User: The target is acyl-coenzyme A thioesterase THEM4 from Actinomadura soli.

Target sequence: MPGMPMSKDGPPAFPAGEFTFGPVYEGPPSYAHGGVSALVLDQVLGMAAAATGTPGMTATLELRYRRPTPLRVPLLVEAKASRVEGRKVYAAGTIAAPDGRVTVEATAMFVMPQRFVTSQY

Starting binder: DYELLIKFHYPFADGGGDTFTDTVRSEFDPDEFSEDDIRKNALSIIEVFVKKAIRFSKNNGVAELTIDIEFAGKKLTLRIRN

In silico complex, binder last:
């Protein structure tokens, strides 16, 4: 059950979406806690990586928190796969506030483990 | 410095030395975050990724997950048996 569209016959879809964090995700007052932002980026980067045709697990995730991510406003989350090397896929993405300012930047590398390639069905 | 580094080591149970390593690194702009905010954010990052790693370990037959955490010049190693 994908949370974003998957391409069937065209170039890989690059997920972009608008999210609003409700108050249950509050960390510092009025701001989302860093773990939730990181998990959203990890998932969205993983979806972008999987859309290249090589689904994998996060092997490296680097996060730069540029400023606090506000609650109760729509946020733009973007991710793009940048390079595929066999079983490795590199991706980068951001969370931005409505004023266009990036609040969190992320880069990641995903690896499809060889041992899991044929065991799904 | 308040950089967070987490390394997860997933030795698979056959004892053949096969290990998958997952690394999460975070840094915070010191002009935009107070020290207390950084500590709260770092704890929340640790919590969500430790939970994710435990779930992955159970689903993949990892008998003991090792997690190395480095933050604010301090190091901690967790060993979680499944």
């Amino acid at each position: 059950m994908p949370g974003m569209p998957m391409s069937k016959d065209g170039p890989p879809a690059f997920p972009a979406g608008e999210f609003t964090f409700g108050p249950v995700y509050e960390g510092p007052p009025s701001y989302a806690h860093g773990g939730v932002s990181a998990l959203v980026l990890d998932q969205v980067l993983g979806m972008a990586a999987a859309a290249t045709g090589t689904p994998g697990m996060t092997a490296t995730l680097e996060l730069r928190y540029r400023r606090p991510t506000p609650l109760r406003v729509p946020l733009l989350v973007e991710a793009k796969a940048s390079r595929v090397e066999g079983r490795k896929v590199y991706a980068a993405g951001t969370i931005a506030a409505p004023d266009g300012r990036v609040t969190v930047e992320a880069t990641a590398m995903f690896v499809m483990p060889q041992r899991f390639v044929t065991s799904q069905y | 410095d308040y950089e967070l580094l987490i390394k997860f080591h997933y030795p698979f149970a056959d004892g053949g030395g096969d290990t998958f390593t997952d690394t999460v690194r975070s840094e915070f702009d010191p002009d935009e975050f107070s020290e207390d905010d950084i500590r709260k954010n770092a704890l929340s990052i640790i919590e969500v990724f430790v939970k994710k790693a435990i779930r992955f370990s159970k689903n993949n037959g990892v008998a003991e997950l090792t997690i190395d955490i480095e933050f604010a010049g301090k190091k901690l190693t967790l060993r979680i048996r499944n």

Expert: Every structure and binding outcome here comes from computation rather than experiment.

User: What happens with binder Ile45 to Val plus Val48 to Thr?

Expert: This mutant underperforms in silico, so the start remains the running best. On the binder's first helix, Ile45 rests against target Gly34, Gly35 and Tyr65, while the shorter valine reaches only Gly34. Thr48 keeps valine's contact with target Gly35 and adds Leu39. Lost packing or a hydroxyl in nonpolar surroundings could be responsible.

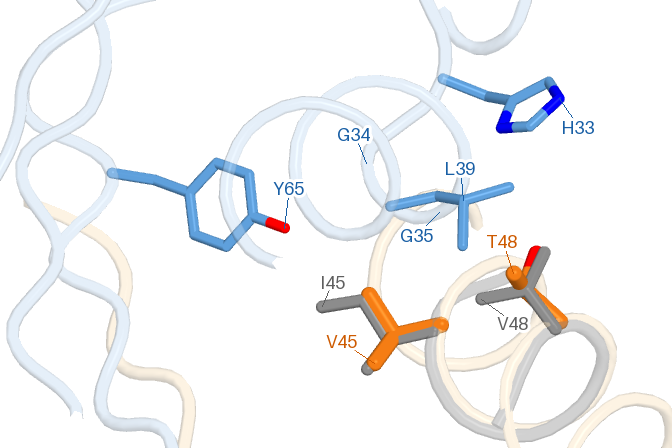
Ile45 to Val and Val48 to Thr, old side chains gray and new orange, with target Gly34, Gly35, Leu39 and Tyr65 in blue. In every panel, a dashed line is a polar contact in that particular model; only those that persist from model to model count as bonds in the text.

User: And binder Asp37 to Asn?

Expert: The prediction hardly moves, and Asp37 stays. Either side chain at this helix position lies against target Pro28, a contact that apparently needs no charge.

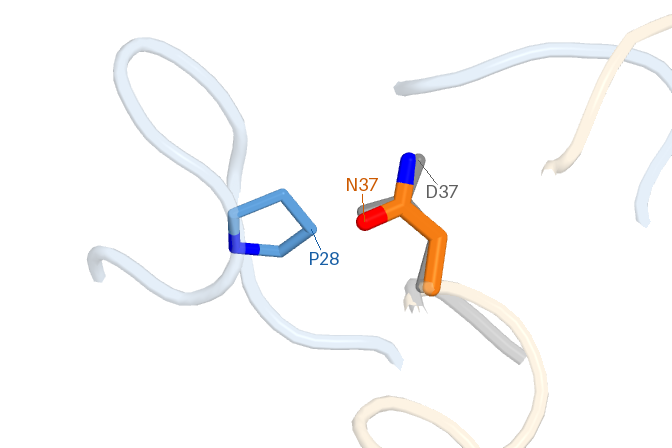
Asp37 to Asn beside target Pro28.

User: What about Thr23 to Tyr with Phe33 to Asp?

Expert: The pair is predicted to destabilize the complex severely and is dropped. On the binder's second strand, Tyr23 keeps the backbone hydrogen bonds to target Ala59 and Leu61, adding packing with Thr60 and Glu62 and a hydrogen bond to Glu62. In the following loop, Phe33 lies against target Tyr65, Arg67 and Pro68, whereas aspartate only grazes Pro68. Losing that ring may be costly, though either mutation could contribute.

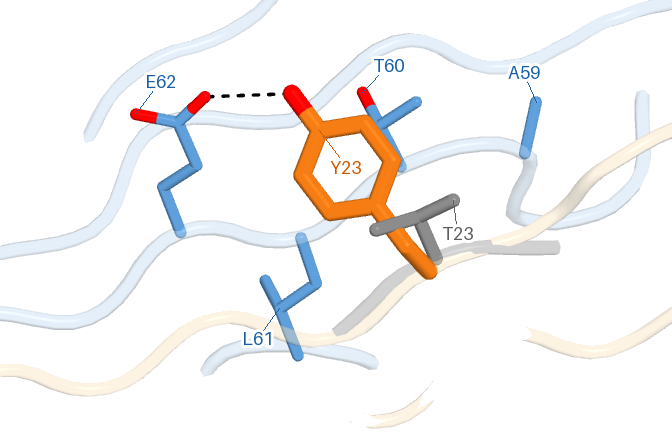
Thr23 to Tyr with target Ala59, Thr60, Leu61 and Glu62.

User: How does Ser44 to Pro fare?

Expert: It underperforms the running best in silico. Proline still touches target His33 but loses serine's hydrogen bonds to the backbone of target Gly34 and Gly35. It has no hydrogen to donate and may also strain the binder's helix.

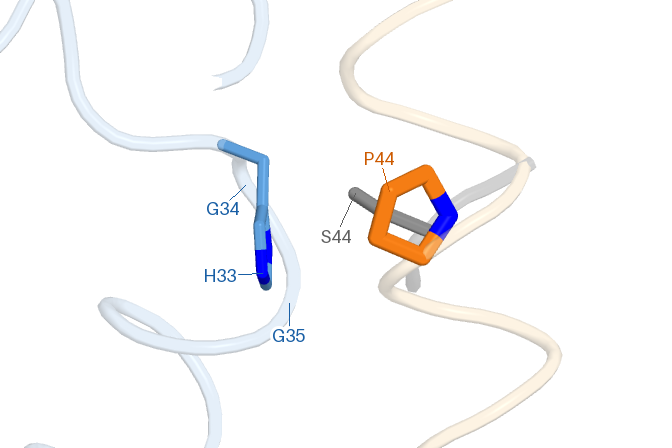
Ser44 to Pro near target His33, Gly34 and Gly35.

User: What does Asp29 to Glu do?

Expert: Predicted stability is about the same, so Asp29 stays. Both loop residues bond to target Tyr65 through the backbone and touch Arg66. The longer glutamate adds a salt bridge to that arginine, with no evident benefit.

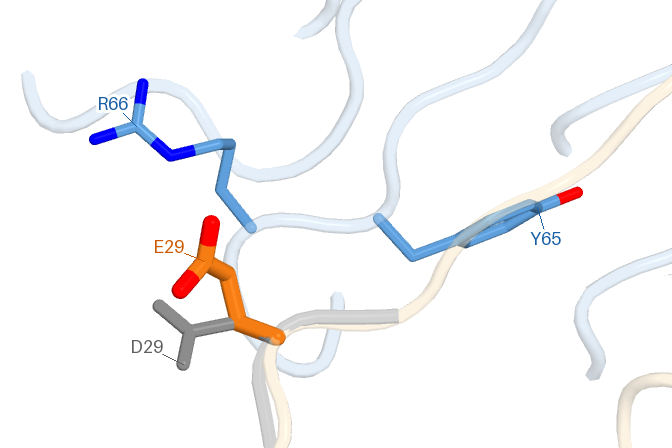
Asp29 to Glu beside target Tyr65 and Arg66.

User: And Phe33 to Met?

Expert: In silico, it underperforms by a wide margin. Methionine retains contact with target Tyr65 and Arg67 but misses Pro68, and binder Ile45 loses target Gly34. This patch seems to favor a flat ring over a flexible hydrophobic chain.

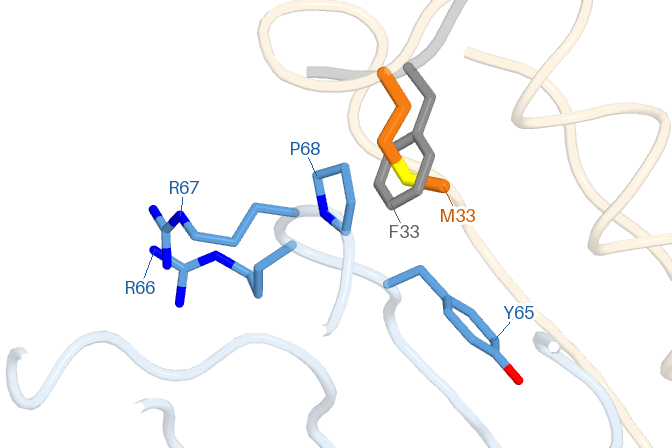
Phe33 to Met with target Tyr65, Arg67 and Pro68.

User: What about Glu27 to Tyr?

Expert: This mutation is predicted to stabilize the complex, and the mutant becomes the running best. The strand position keeps its backbone bonds to target Leu63 and Tyr65 and its packing against Arg64. It trades a salt bridge with Arg64 for packing and a hydrogen bond with target Glu62. Tyrosine plausibly suits this spot by spanning both side chains while removing a negative charge near Glu62.

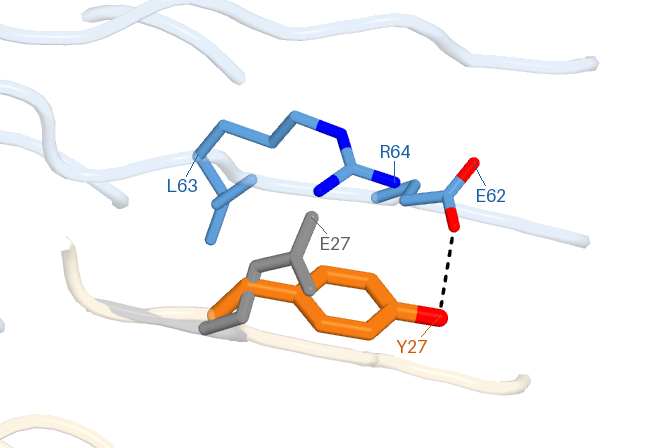
Glu27 to Tyr with target Glu62, Leu63 and Arg64.

User: With Tyr27 in place, how does Asp14 to Tyr fare?

Expert: It comes out level in silico and is not kept. In this loop, aspartate forms a salt bridge with target Arg87 and a hydrogen bond to the Gln114 backbone. Tyrosine instead leans on target Met57 and Pro113 and bonds to Gln114 backbone to backbone, perhaps an even exchange.

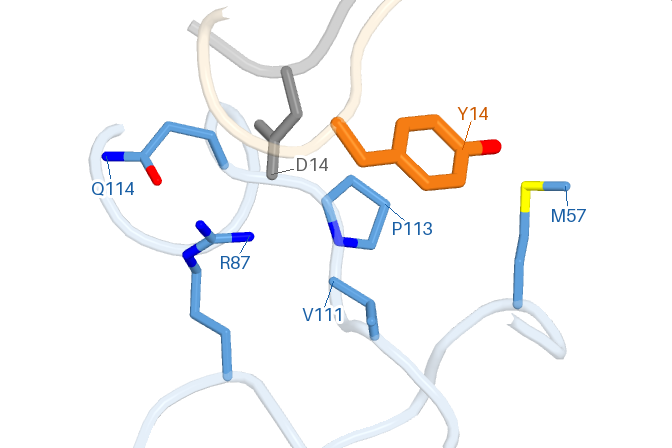
Asp14 to Tyr among target Met57, Arg87, Pro113 and Gln114.

User: And Phe49 to Met with Lys52 to Asn?

Expert: Strong destabilization is predicted. In the running best's helix, Phe49 nestles against target Ala38, Leu39, Asp42 and Leu61, and Lys52 forms a salt bridge with Asp42. The mutant cannot be placed reliably on the target, so blaming the missing ring or charge is only an inference.

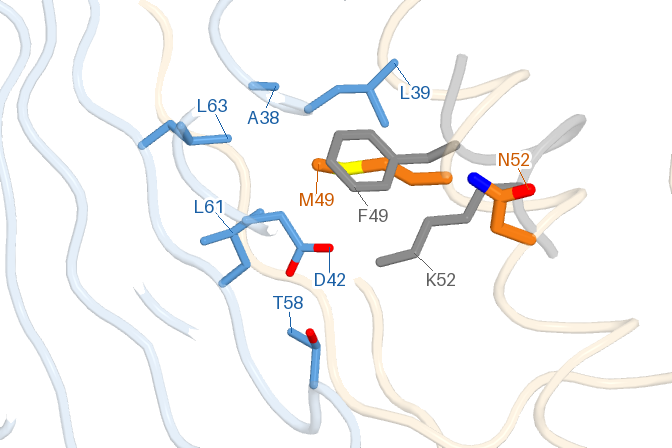
Phe49 to Met and Lys52 to Asn near target Ala38, Leu39, Asp42 and Leu61.

User: What about Phe33 to Ala plus Ile45 to Arg?

Expert: This mutant greatly underperforms in silico, and its binding position is uncertain. Alanine removes the ring that covers target Tyr65, Arg67 and Pro68, while arginine brings a long, charged chain where isoleucine meets target Gly34 and Tyr65. Either could disrupt the fit.

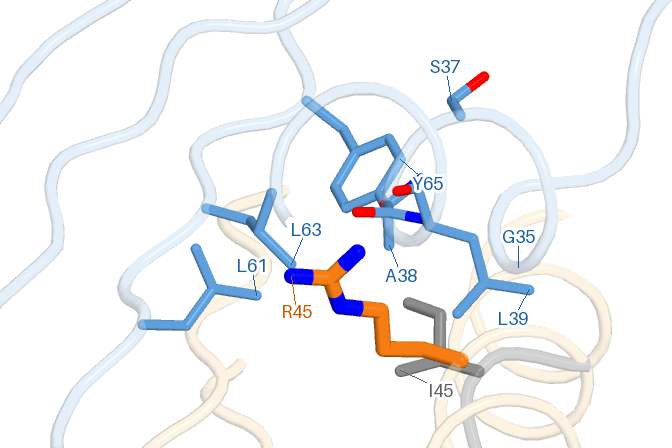
Ile45 to Arg, laid onto the earlier design's pose, near target Gly35, Ala38 and Tyr65.

User: What comes of Phe28 to Lys with Phe49 to Leu?

Expert: Together they are predicted to destabilize the complex sharply, leaving no trustworthy model of the new contacts. The binder's strand loses a ring that touches target Tyr65, and its helix loses the one beside target Ala38 and Leu61. Their separate costs are unknown.

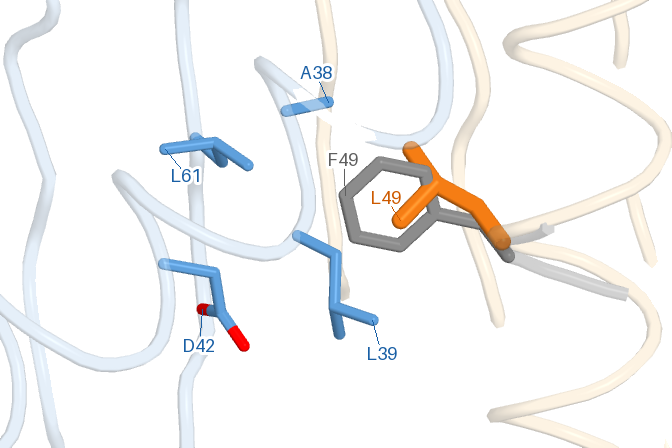
Phe49 to Leu with target Ala38, Leu39, Asp42 and Leu61.

User: And Glu32 to Leu?

Expert: Leucine underperforms in silico. The loop glutamate lies against target Arg66 and Arg67, while leucine touches only Arg67. An acidic residue probably suits this positive patch better.

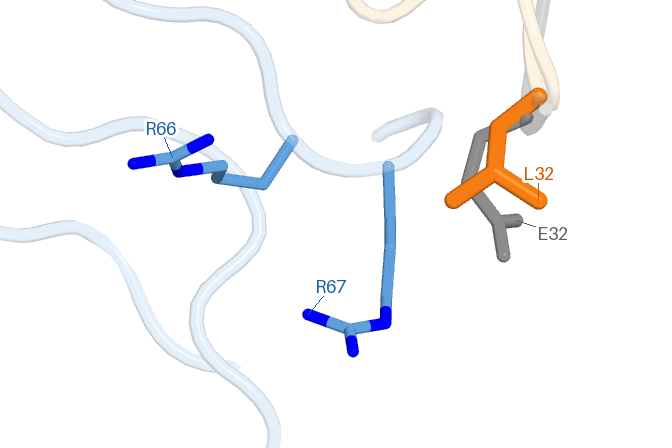
Glu32 to Leu beside target Arg66 and Arg67.

User: How about Thr23 to Trp?

Expert: A large loss of stability is predicted, with no dependable bound arrangement. Thr23 pairs through its backbone with target Ala59 and Leu61. Threonine's branched side chain favors strands, and a bulky ring may disturb that pairing.

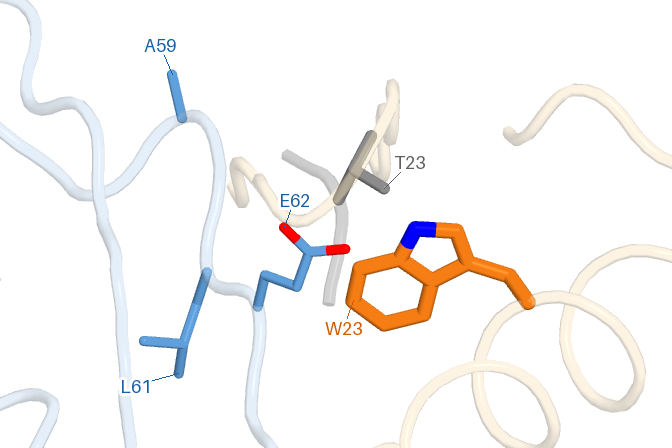
Thr23 to Trp, laid onto the earlier design's pose, near target Ala59, Leu61 and Glu62.

User: What about Phe12 to Leu with Tyr27 to Leu?

Expert: The mutant heavily underperforms in silico, so the running best still carries only Glu27 to Tyr. In that design, loop residue Phe12 touches target Met57, and Tyr27 spans target Glu62 and Arg64. Leucine cannot supply tyrosine's side-chain hydrogen bond, but the mutant's placement is too uncertain to identify a cause.

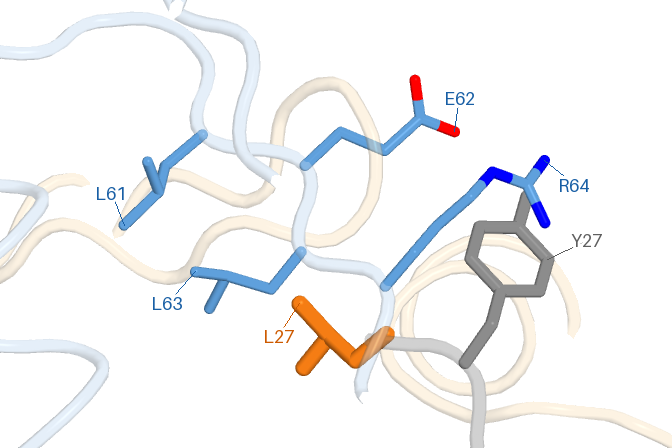
Tyr27 to Leu, laid onto the earlier design's pose, near target Glu62 and Arg64.

User: And Asp22 to Gln with Asn59 to Ser?

Expert: This pair outperforms in silico, and both mutations join the running best. On the strand, Asp22 only brushes target Thr58, Ala59 and Thr60, whereas the longer glutamine hydrogen-bonds to the Thr58 backbone. On the helix, Asn59 has no steady contact and serine just skims target Thr118. Binder Phe12 and Asn60 also gain contact with target Val117, and Asn60 bonds to the Thr118 backbone. These additions may explain the gain, but neither mutation can be credited alone.

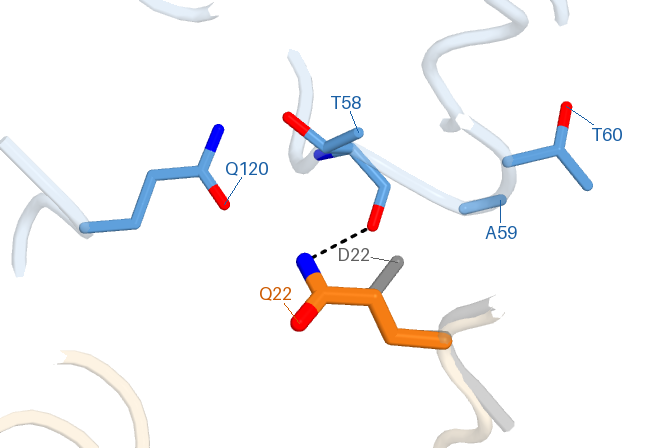
Asp22 to Gln with target Thr58, Ala59 and Thr60.

User: What does Phe33 to Tyr do?

Expert: It roughly matches the running best in silico, and Phe33 stays. The ring still covers target Tyr65, Arg67 and Pro68, supporting an aromatic preference. A new hydrogen bond to the Arg67 backbone brings no net gain, possibly because contacts elsewhere are lost.

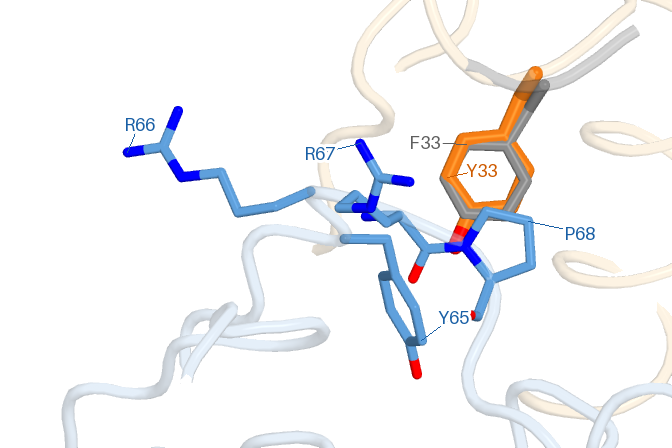
Phe33 to Tyr against target Tyr65, Arg67 and Pro68.

User: And Phe12 to Met?

Expert: Little change in stability is predicted, and Phe12 is retained. Methionine touches target Gln114 instead of Arg115 and Val117, while binder Asp14 and Asn60 lose contacts in that region. The contacts do not explain why this costs so little.

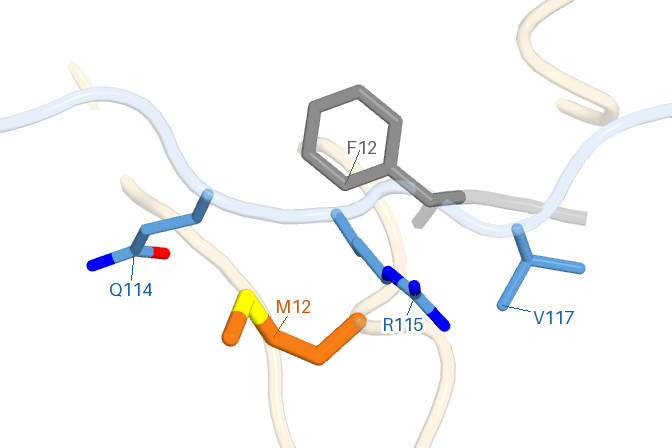
Phe12 to Met, with the old binder laid onto the new pose, near target Gln114, Arg115 and Val117.

User: How does Ile45 to Ala fare?

Expert: It is predicted to destabilize the complex. Isoleucine reaches target Gly34 and Tyr65, while alanine makes only glancing contact with Gly35. As with the earlier valine, a shorter side chain probably leaves this space underfilled.

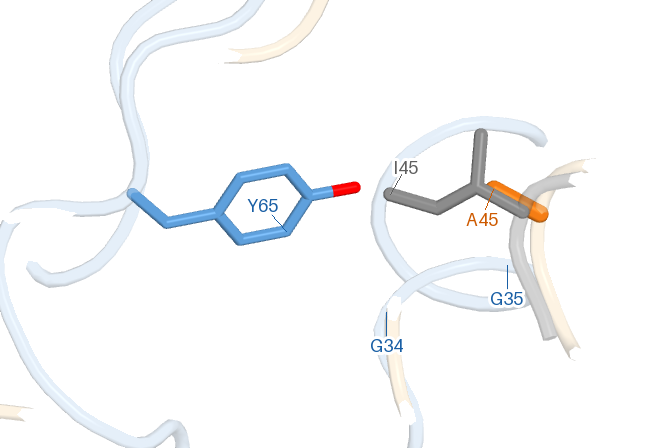
Ile45 to Ala near target Gly34, Gly35 and Tyr65.

User: Which design is best overall, and what does this target want?

Expert: The best carries Glu27 to Tyr, Asp22 to Gln and Asn59 to Ser. It far outperforms the start in silico, with a confidently predicted interface.

Its sequence: DYELLIKFHYPFADGGGDTFTQTVRSYFDPDEFSEDDIRKNALSIIEVFVKKAIRFSKSNGVAELTIDIEFAGKKLTLRIRN

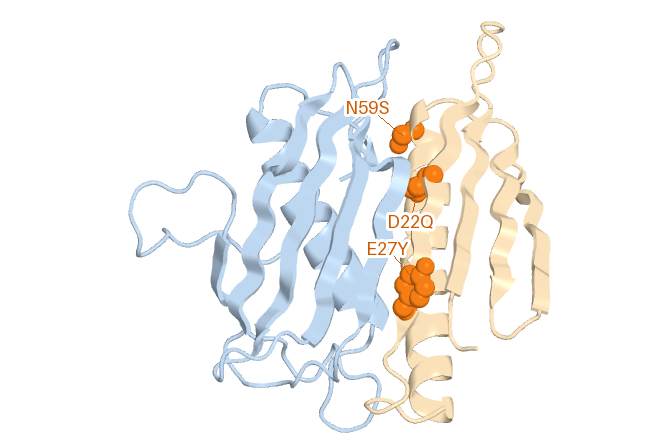
The final complex, target pale blue and binder pale orange, with side chains that differ from the start as orange spheres.

The predictions favor a binder whose backbone, at positions 23, 25, 27 and 29, pairs with the target strand from Ala59 to Tyr65. Along that edge they prefer compact threonine at 23 and tyrosine at 27. Binder Gln22 and Ser59 are favored as a pair. In the binder's loop, they favor acidic Glu32 beside the target's arginines and an aromatic ring at 33.

On the binder's helix, they favor hydrogen-bonding Ser44 and a full-sized hydrophobic Ile45 near target Gly34. Binder Phe28, Phe49 and Lys52 also look worth keeping, though that evidence comes only from double mutants.

The predictions disfavor bulky rings at binder position 23, leucine at 32, nonaromatic residues at 33, proline at 44 and small side chains at 45. An extra salt bridge or hydrogen bond does not by itself guarantee greater predicted stability.